# A nanobody against an APSES-type domain from Lichtheimia

A lone tyrosine marks this site on the HTH APSES-type domain-containing protein from Lichtheimia, on a largely helical surface where aliphatic side chains mingle with charged ones. The binder was a 123-residue nanobody, numbered here sequentially along its chain. All structures and outcomes below are computed predictions, and none comes from an assay.

Target: MDPINRQPHEPTLAAFYWEDQSTLCYHLDVNGILVSRRHDNDMVNGTKLLNLTGISRTRRDTILRGIENGVVIRVGPLHLKGIWIPYHSALELANGYDIMDRVRPLFVENPSEVVSWAATAQYNRLPASSSL

Starting nanobody: QVQLQESGGGLVQPGGSLRLSCAASGDTSNIVSMGWYRQAPGHQRELVAVKILENITGYTESVKGRFTISRDNARKMVYLQMNSLKPEDTAVYYCNAEKVNRGSGGGELDEYWGQGTQVTVSS

The predicted pose of the binder on its target:
Amino acid sequence: MDPINRQPHEPTLAAFYWEDQSTLCYHLDVNGILVSRRHDNDMVNGTKLLNLTGISRTRRDTILRGIENGVVIRVGPLHLKGIWIPYHSALELANGYDIMDRVRPLFVENPSEVVSWAATAQYNRLPASSSL
Amino acid sequence: QVQLQESGGGLVQPGGSLRLSCAASGDTSNIVSMGWYRQAPGHQRELVAVKILENITGYTESVKGRFTISRDNARKMVYLQMNSLKPEDTAVYYCNAEKVNRGSGGGELDEYWGQGTQVTVSS
């Protein structure tokens, strides 16, 4: 039987160490868009979050520039670049624009408890390390 | 359907102030943003100020520090306080609202526009 049936029950949340910012990050792959949350301050990559919407690039930029305490990251891996926004701002965007069902694992209280080791190994090109 | 009605436009001298108001009526559920755009003769319509969700505010650079947008959710109103007006602010000002289409899964929006109100800053 072809494995057309994806693994819908495995968490898609993976972990990544962000060397430049000295923090663990959690990322969720939503139809090829990696949306990340950093562990040290819970900020979320708002640029990638809004890329999940059908909103125009100009409107997405307007939204992100209107959020207080945004931090622009211009260098590094593509999925980490963008305007990082506070956790609660990201949560408001996800709920307000009706995309929360697609990104819910990113907003759990303890992301480390839901990280998939298989997804983490695949993302980081590590061997399947669940065997220790 | 949402209907938007602007008021408060007019003629002012440079350095003066105006307050624009926009009232939303009809089915105002799921409005995610309300704001103001303007269009001067020979120019494209441009964003001036927008309130998005509860606490997100955007301004175009040329109006920062001079214009203030505010929203009264109970009255379904949005306001634009325009201070230190310049001749360059002369335009038709349009109220805009966006509603999210719940259940679409993609963050799709419907836009609504008012008829516009003229602001003229004469030197």

Initially, the nanobody's Val32, Ile52, Val100 and Leu109 surrounded that tyrosine, the target's Tyr97. Its Tyr37 and Glu98 held the target's Arg59, while CDR3 reached toward the target's Gly54 and Asp98. Each round changed the template, meaning the best design so far, and was compared with it.

## CDR2 and the neighboring loops

Round 1 tried L53V+S104N, and the predicted effect on binding was strongly unfavorable. The binder's Leu53 had rested on the target's Glu92, Leu93 and Gly96, while its Ser104 only grazed the target's Asp98. The variant could not be placed reliably, so its contacts are unknown.

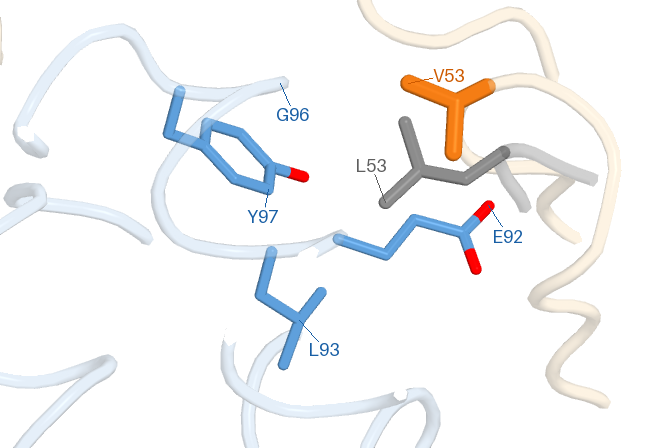
L53V near the target's Glu92, Leu93, Gly96 and Tyr97, with the old side chain gray, the new one orange and target residues blue. The close-ups each come from a single predicted structure, whose polar contacts are dashed; the text counts only contacts that most of the models share.

For the V32A+L53V+G105S variant of round 2, predicted affinity declined sharply. The binder's Ala32 still met the target's Tyr97, but Val53 lost leucine's hold on the helix, and Ser105 lacked glycine's backbone hydrogen bond to the target's Arg102. Packing gained elsewhere apparently did not compensate.

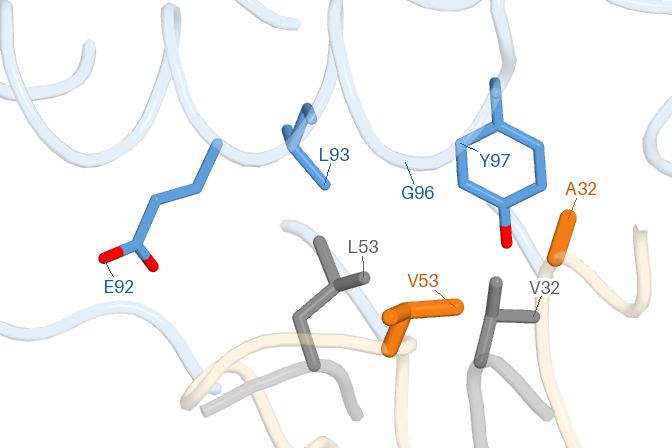
L53V and V32A beside the target's Glu92, Leu93, Gly96 and Tyr97.

## CDR3 and the ring around the tyrosine

In round 3, L53G+E98L+G106R pushed predicted binding far downward. Besides trimming CDR2, it removed the binder's salt bridge to the target's Arg59 and replaced Gly106, whose backbone had bonded to the target's Gly54. No convincing complex emerged to apportion the blame.

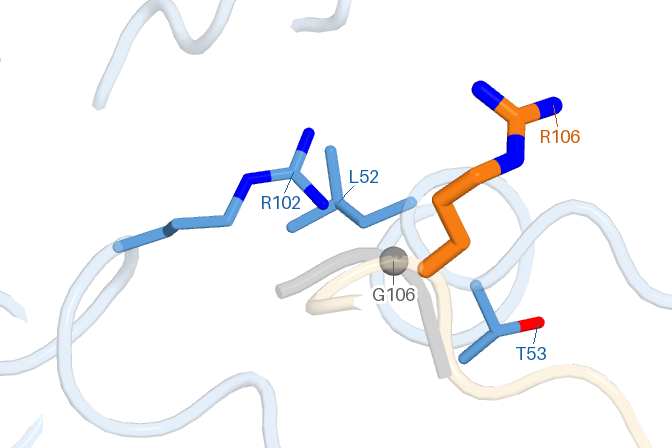
G106R near the target's Leu52, Thr53 and Arg102.

For modelled binding, round 4's E98H+D110Y+E111D was very harmful. The binder's Glu98 had paired with the target's Arg59, whereas Asp110 and Glu111 had little or no contact. With no trustworthy pose, histidine could not be judged separately.

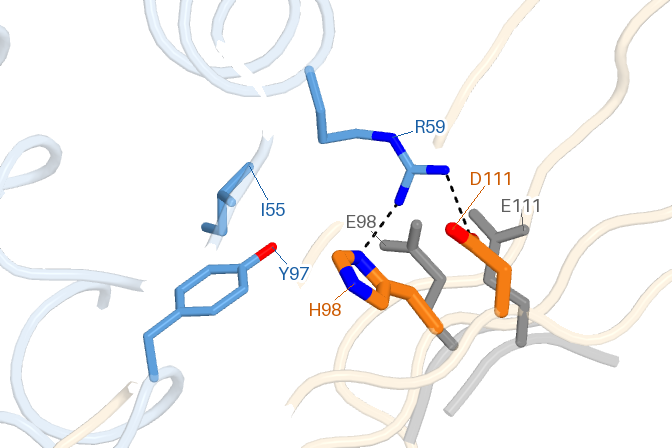
E98H and E111D with the target's Ile55, Arg59 and Tyr97.

Round 5's T57E+V100S+G105P likely disfavored complex formation, and heavily. The binder's Thr57 had been peripheral, but serine took away Val100's nonpolar surface against the target's Tyr97. Proline, which restricts the backbone and has no amide hydrogen, may have disturbed Gly105's bond to the target's Arg102. The docking was unresolved.

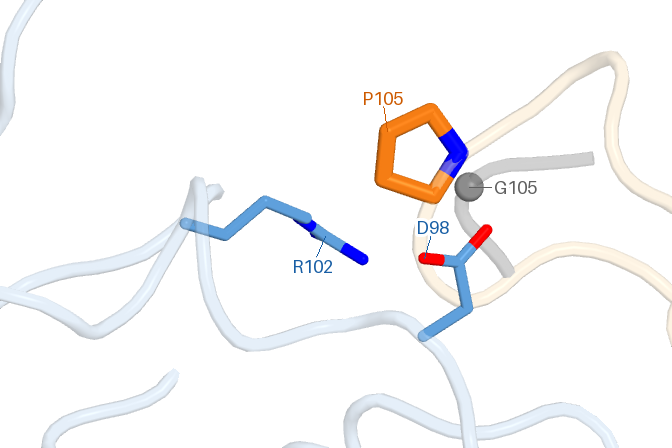
G105P near the target's Asp98 and Arg102.

Round 6 brought V32R+R102K, with a severely unfavorable computed effect on binding and no dependable pose. A long, charged side chain may fit poorly where the binder's Val32 met the target's Tyr97, and lysine may not reproduce the binder's Arg102 salt bridge to the target's Asp98.

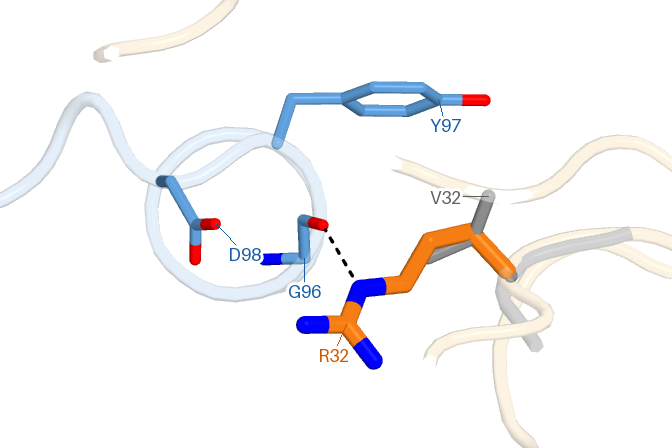
V32R beside the target's Gly96, Tyr97 and Asp98.

With E98D+V100S+G105P in round 7, predicted affinity fell steeply, and the orientation was again uncertain. Aspartate kept the charge facing the target's Arg59 but shortened its reach. The other changes had also appeared in round 5, so they might account for the loss themselves.

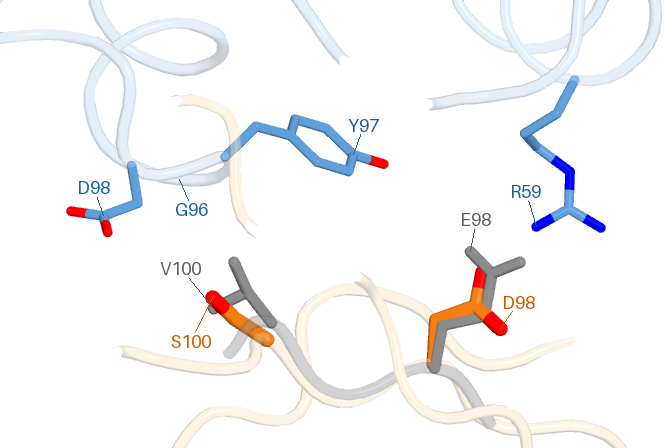
E98D and V100S laid onto the earlier pose, with the target's Arg59, Gly96, Tyr97 and Asp98.

Round 8's S104T+G106K moved predicted binding upward and became the template. The binder's Thr104 skimmed the target's Asp98, as serine had. Lys106 traded glycine's backbone bond for light contacts around the target's Leu52, Thr53, Ile99 and Arg102, while the binder's Arg102 gained a hydrogen bond to the target's Gly96 backbone. The loop may have settled differently, though neither change was tested alone.

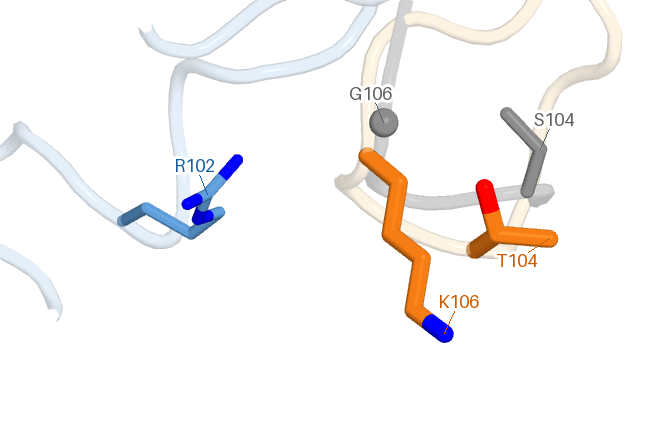
G106K and S104T near the target's Arg102.

In round 9, L53I+E98H+L109F benefited modelled binding and was carried forward. The binder's His98 gave up the salt bridge but lay against the target's Ile55, Arg59 and Tyr97, hydrogen bonding to the tyrosine. Phe109 kept leucine's partners, Ile55 and Tyr97, and added the target's Gly54.

The paired rings plausibly filled this region better, outweighing Ile53's looser contact and the lost salt bridge from the binder's Arg102 to the target's Asp98. Since histidine also featured in round 4, context evidently mattered.

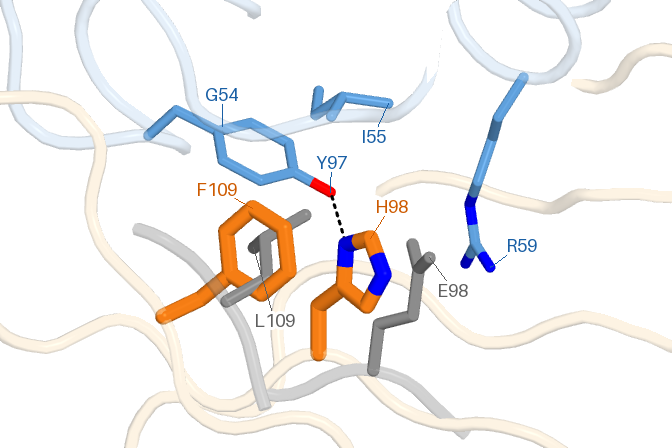
L109F and E98H against the target's Gly54, Ile55, Arg59 and Tyr97.

Round 10's K106Y+G107S+F109H was expected to disfavor the complex strongly, and yielded no credible arrangement. The binder's Gly107 now supplied the backbone bond to the target's Gly54, which serine might strain. Histidine also offered the target's Ile55 and Tyr97 a more polar ring than Phe109, and tyrosine added bulk at the lightly engaged position 106.

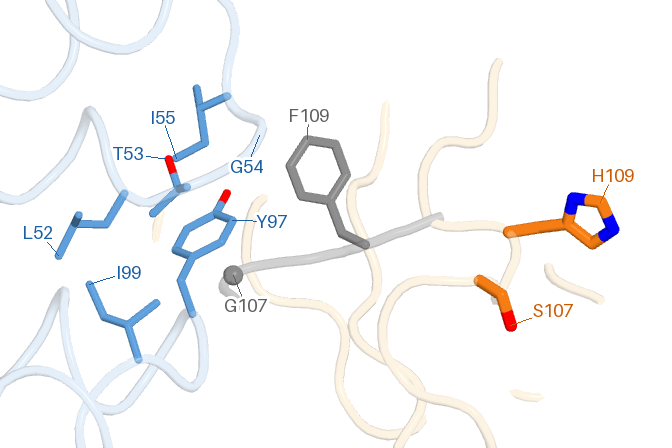
G107S and F109H laid onto the earlier pose, near the target's Gly54, Ile55 and Tyr97.

## The helical face and the adjoining loops

Round 11 tested I53N+I56G+H98N, whose predicted effect on binding was deeply unfavorable. The binder's Ile53 had contributed little contact, but glycine removed the side chain covering the target's Ile67, Glu92 and Leu93, and asparagine removed the His98 ring. Lost packing is a reasonable guess, absent a reliable model.

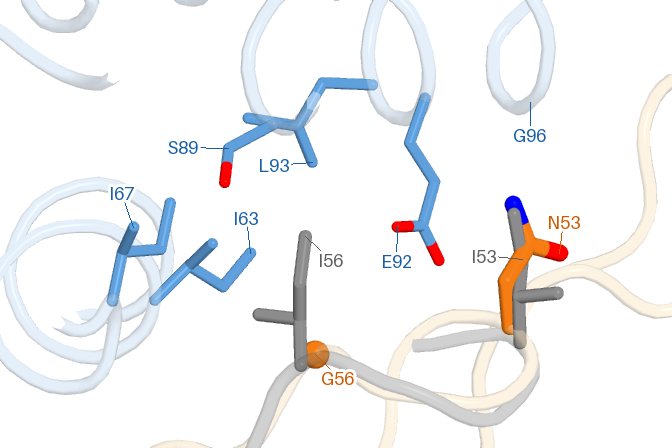
I56G and I53N laid onto the earlier pose, near the target's Ile63, Ile67, Glu92 and Leu93.

For round 12's H98L+T104S, computed affinity dropped greatly and no clear pose remained. Serine merely restored the binder's original residue at a marginal contact. Suspicion therefore falls on leucine, which cannot make histidine's hydrogen bond to the target's Tyr97.

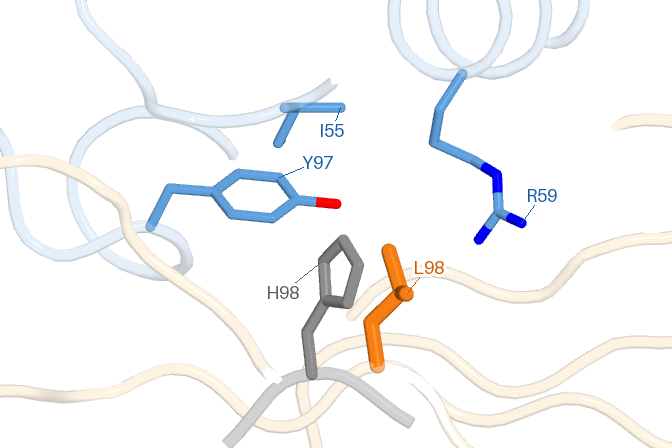
H98L beside the target's Ile55, Arg59 and Tyr97.

In round 13, N55D+G107R drove predicted binding well down, leaving the placement uncertain. Aspartate could repel the target's Glu92, which the binder's Asn55 had brushed. Arginine might crowd the backbone pairing between the binder's Gly107 and the target's Gly54.

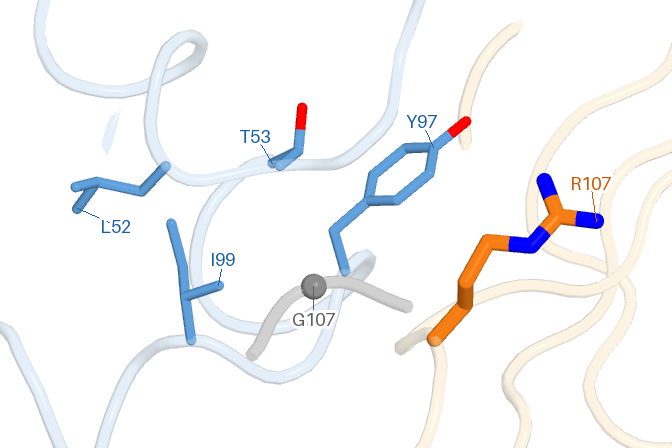
G107R laid onto the earlier pose, near the target's Leu52, Thr53, Tyr97 and Ile99.

Round 14's N96F+G103N was highly detrimental to modelled binding. Phenylalanine could not preserve the binder's Asn96 side-chain chemistry at its hydrogen bond with the target's Arg59, and replacing Gly103 may have disturbed a backbone bond to the target's Asp98. There was no settled structure to check either idea.

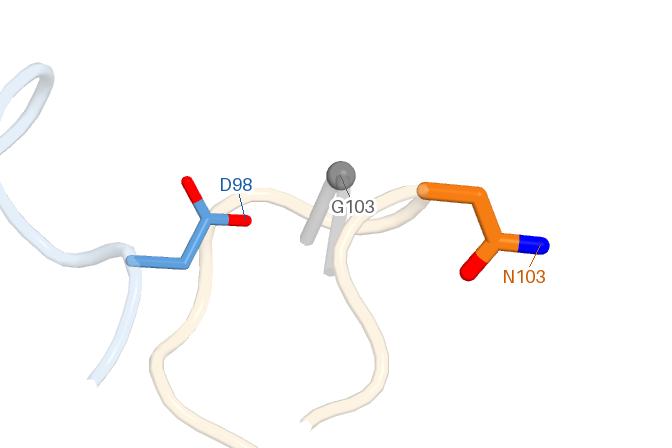
G103N near the target's Asp98.

Round 15's M34V+I52V+I53G likely favored complex formation, and became the template. The binder's Val34 remained marginal to the target's Arg59, and Gly53 only skimmed Glu92. Val52, however, reached the target's Leu93 as well as Ile63, and the binder's Asn55 gained a hydrogen bond to Glu92. Smaller side chains perhaps let CDR2 sit closer, although glycine at 53 had accompanied a large loss in round 3's different setting.

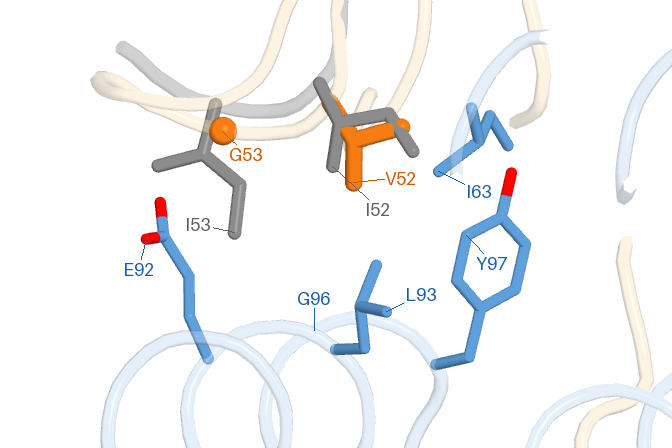
I52V and I53G facing the target's Ile63, Glu92, Leu93, Gly96 and Tyr97.

## The arginine, the tyrosine and the rim

Round 16 introduced V32S+N96Y, with a markedly unfavorable predicted effect on binding. The binder's Tyr96 kept a hydrogen bond to the target's Arg59 and added packing, but Ser32 lost the target's Tyr97, retaining only Gly96. The binder's Ser33 and Val50 also lost their hold on Arg59, suggesting a rearrangement that new contacts elsewhere could not repay.

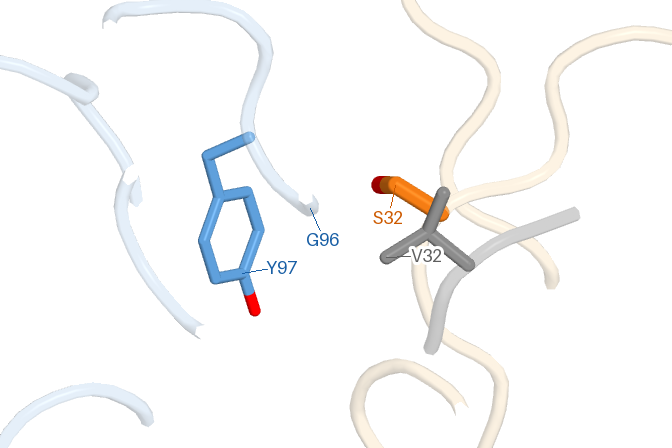
V32S beside the target's Gly96 and Tyr97.

For round 17's V34Y+H98F, predicted affinity declined. The binder's Tyr34 stayed peripheral. Phe98 still lay against the target's Ile55 and Arg59 but lost both packing and hydrogen bonding with Tyr97, and CDR2 loosened at the target's Glu92 and Leu93. As round 12 also suggested, hydrophobic bulk alone seemed a poor substitute for histidine.

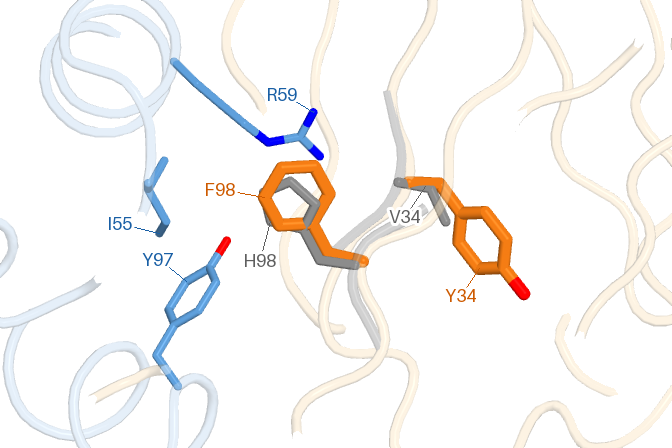
H98F and V34Y with the target's Ile55, Arg59 and Tyr97.

In round 18, N55A+Y59S+E111D left predicted binding about where it was, and the template stood. The binder's positions 59 and 111 had scarcely engaged the target. Ala55 surrendered asparagine's hydrogen bonds to the target's Glu92, suggesting that these were dispensable or offset, perhaps by new contact between the binder's Leu47 and the target's Thr58.

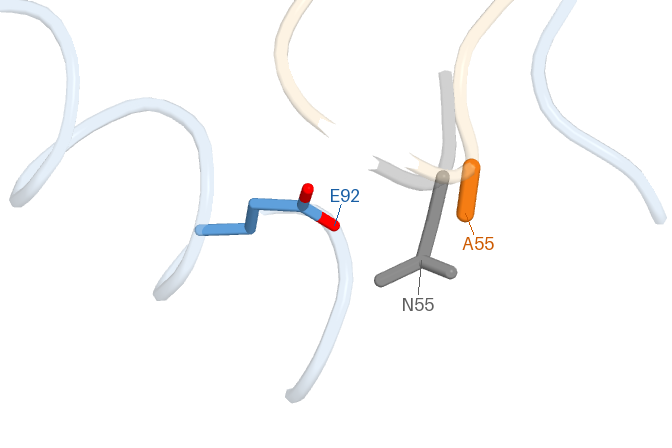
N55A near the target's Glu92.

## What the target wants

The best design came from round 15, carrying M34V+I52V+L53G+E98H+S104T+G106K+L109F relative to the start. Its predicted binding was far better, with a confidently modelled interface.

Final nanobody: QVQLQESGGGLVQPGGSLRLSCAASGDTSNIVSVGWYRQAPGHQRELVAVKVGENITGYTESVKGRFTISRDNARKMVYLQMNSLKPEDTAVYYCNAHKVNRGTGKGEFDEYWGQGTQVTVSS

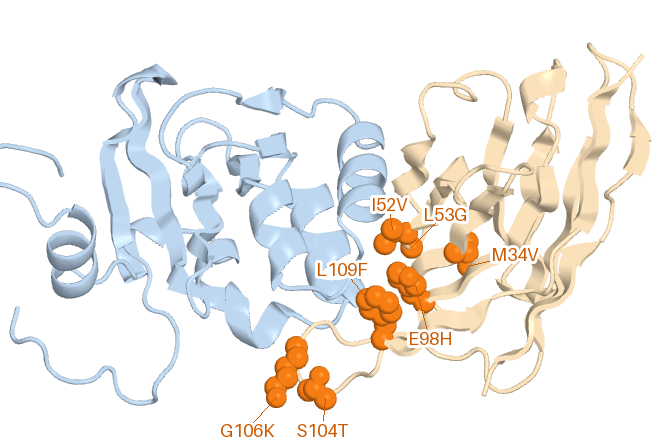
The final complex, with the target pale blue, the binder pale orange and side chains differing from the start as orange spheres.

The predictions favor enclosing the target's Tyr97 with nonpolar side chains at binder positions 32, 100 and 109, plus a hydrogen-bonding ring, histidine, at 98. The target's Arg59 suits polar partners at binder positions 33, 37 and 96, backed by Leu47 and Val50, and needed no salt bridge. Its Ile63, Ile67 and Leu93 suit aliphatic cover from the binder's Val50, Val52 and Ile56, with position 53 able to shrink in that setting.

In CDR3, the predictions favor keeping Arg102 and the glycines at 103, 105 and 107, whose backbones bonded to the target's Asp98 and Gly54. They argue against replacing those glycines, stripping the binder's Ile56, or putting polar side chains at its positions 32 and 100. Because changes always came in groups, these preferences remain inferences.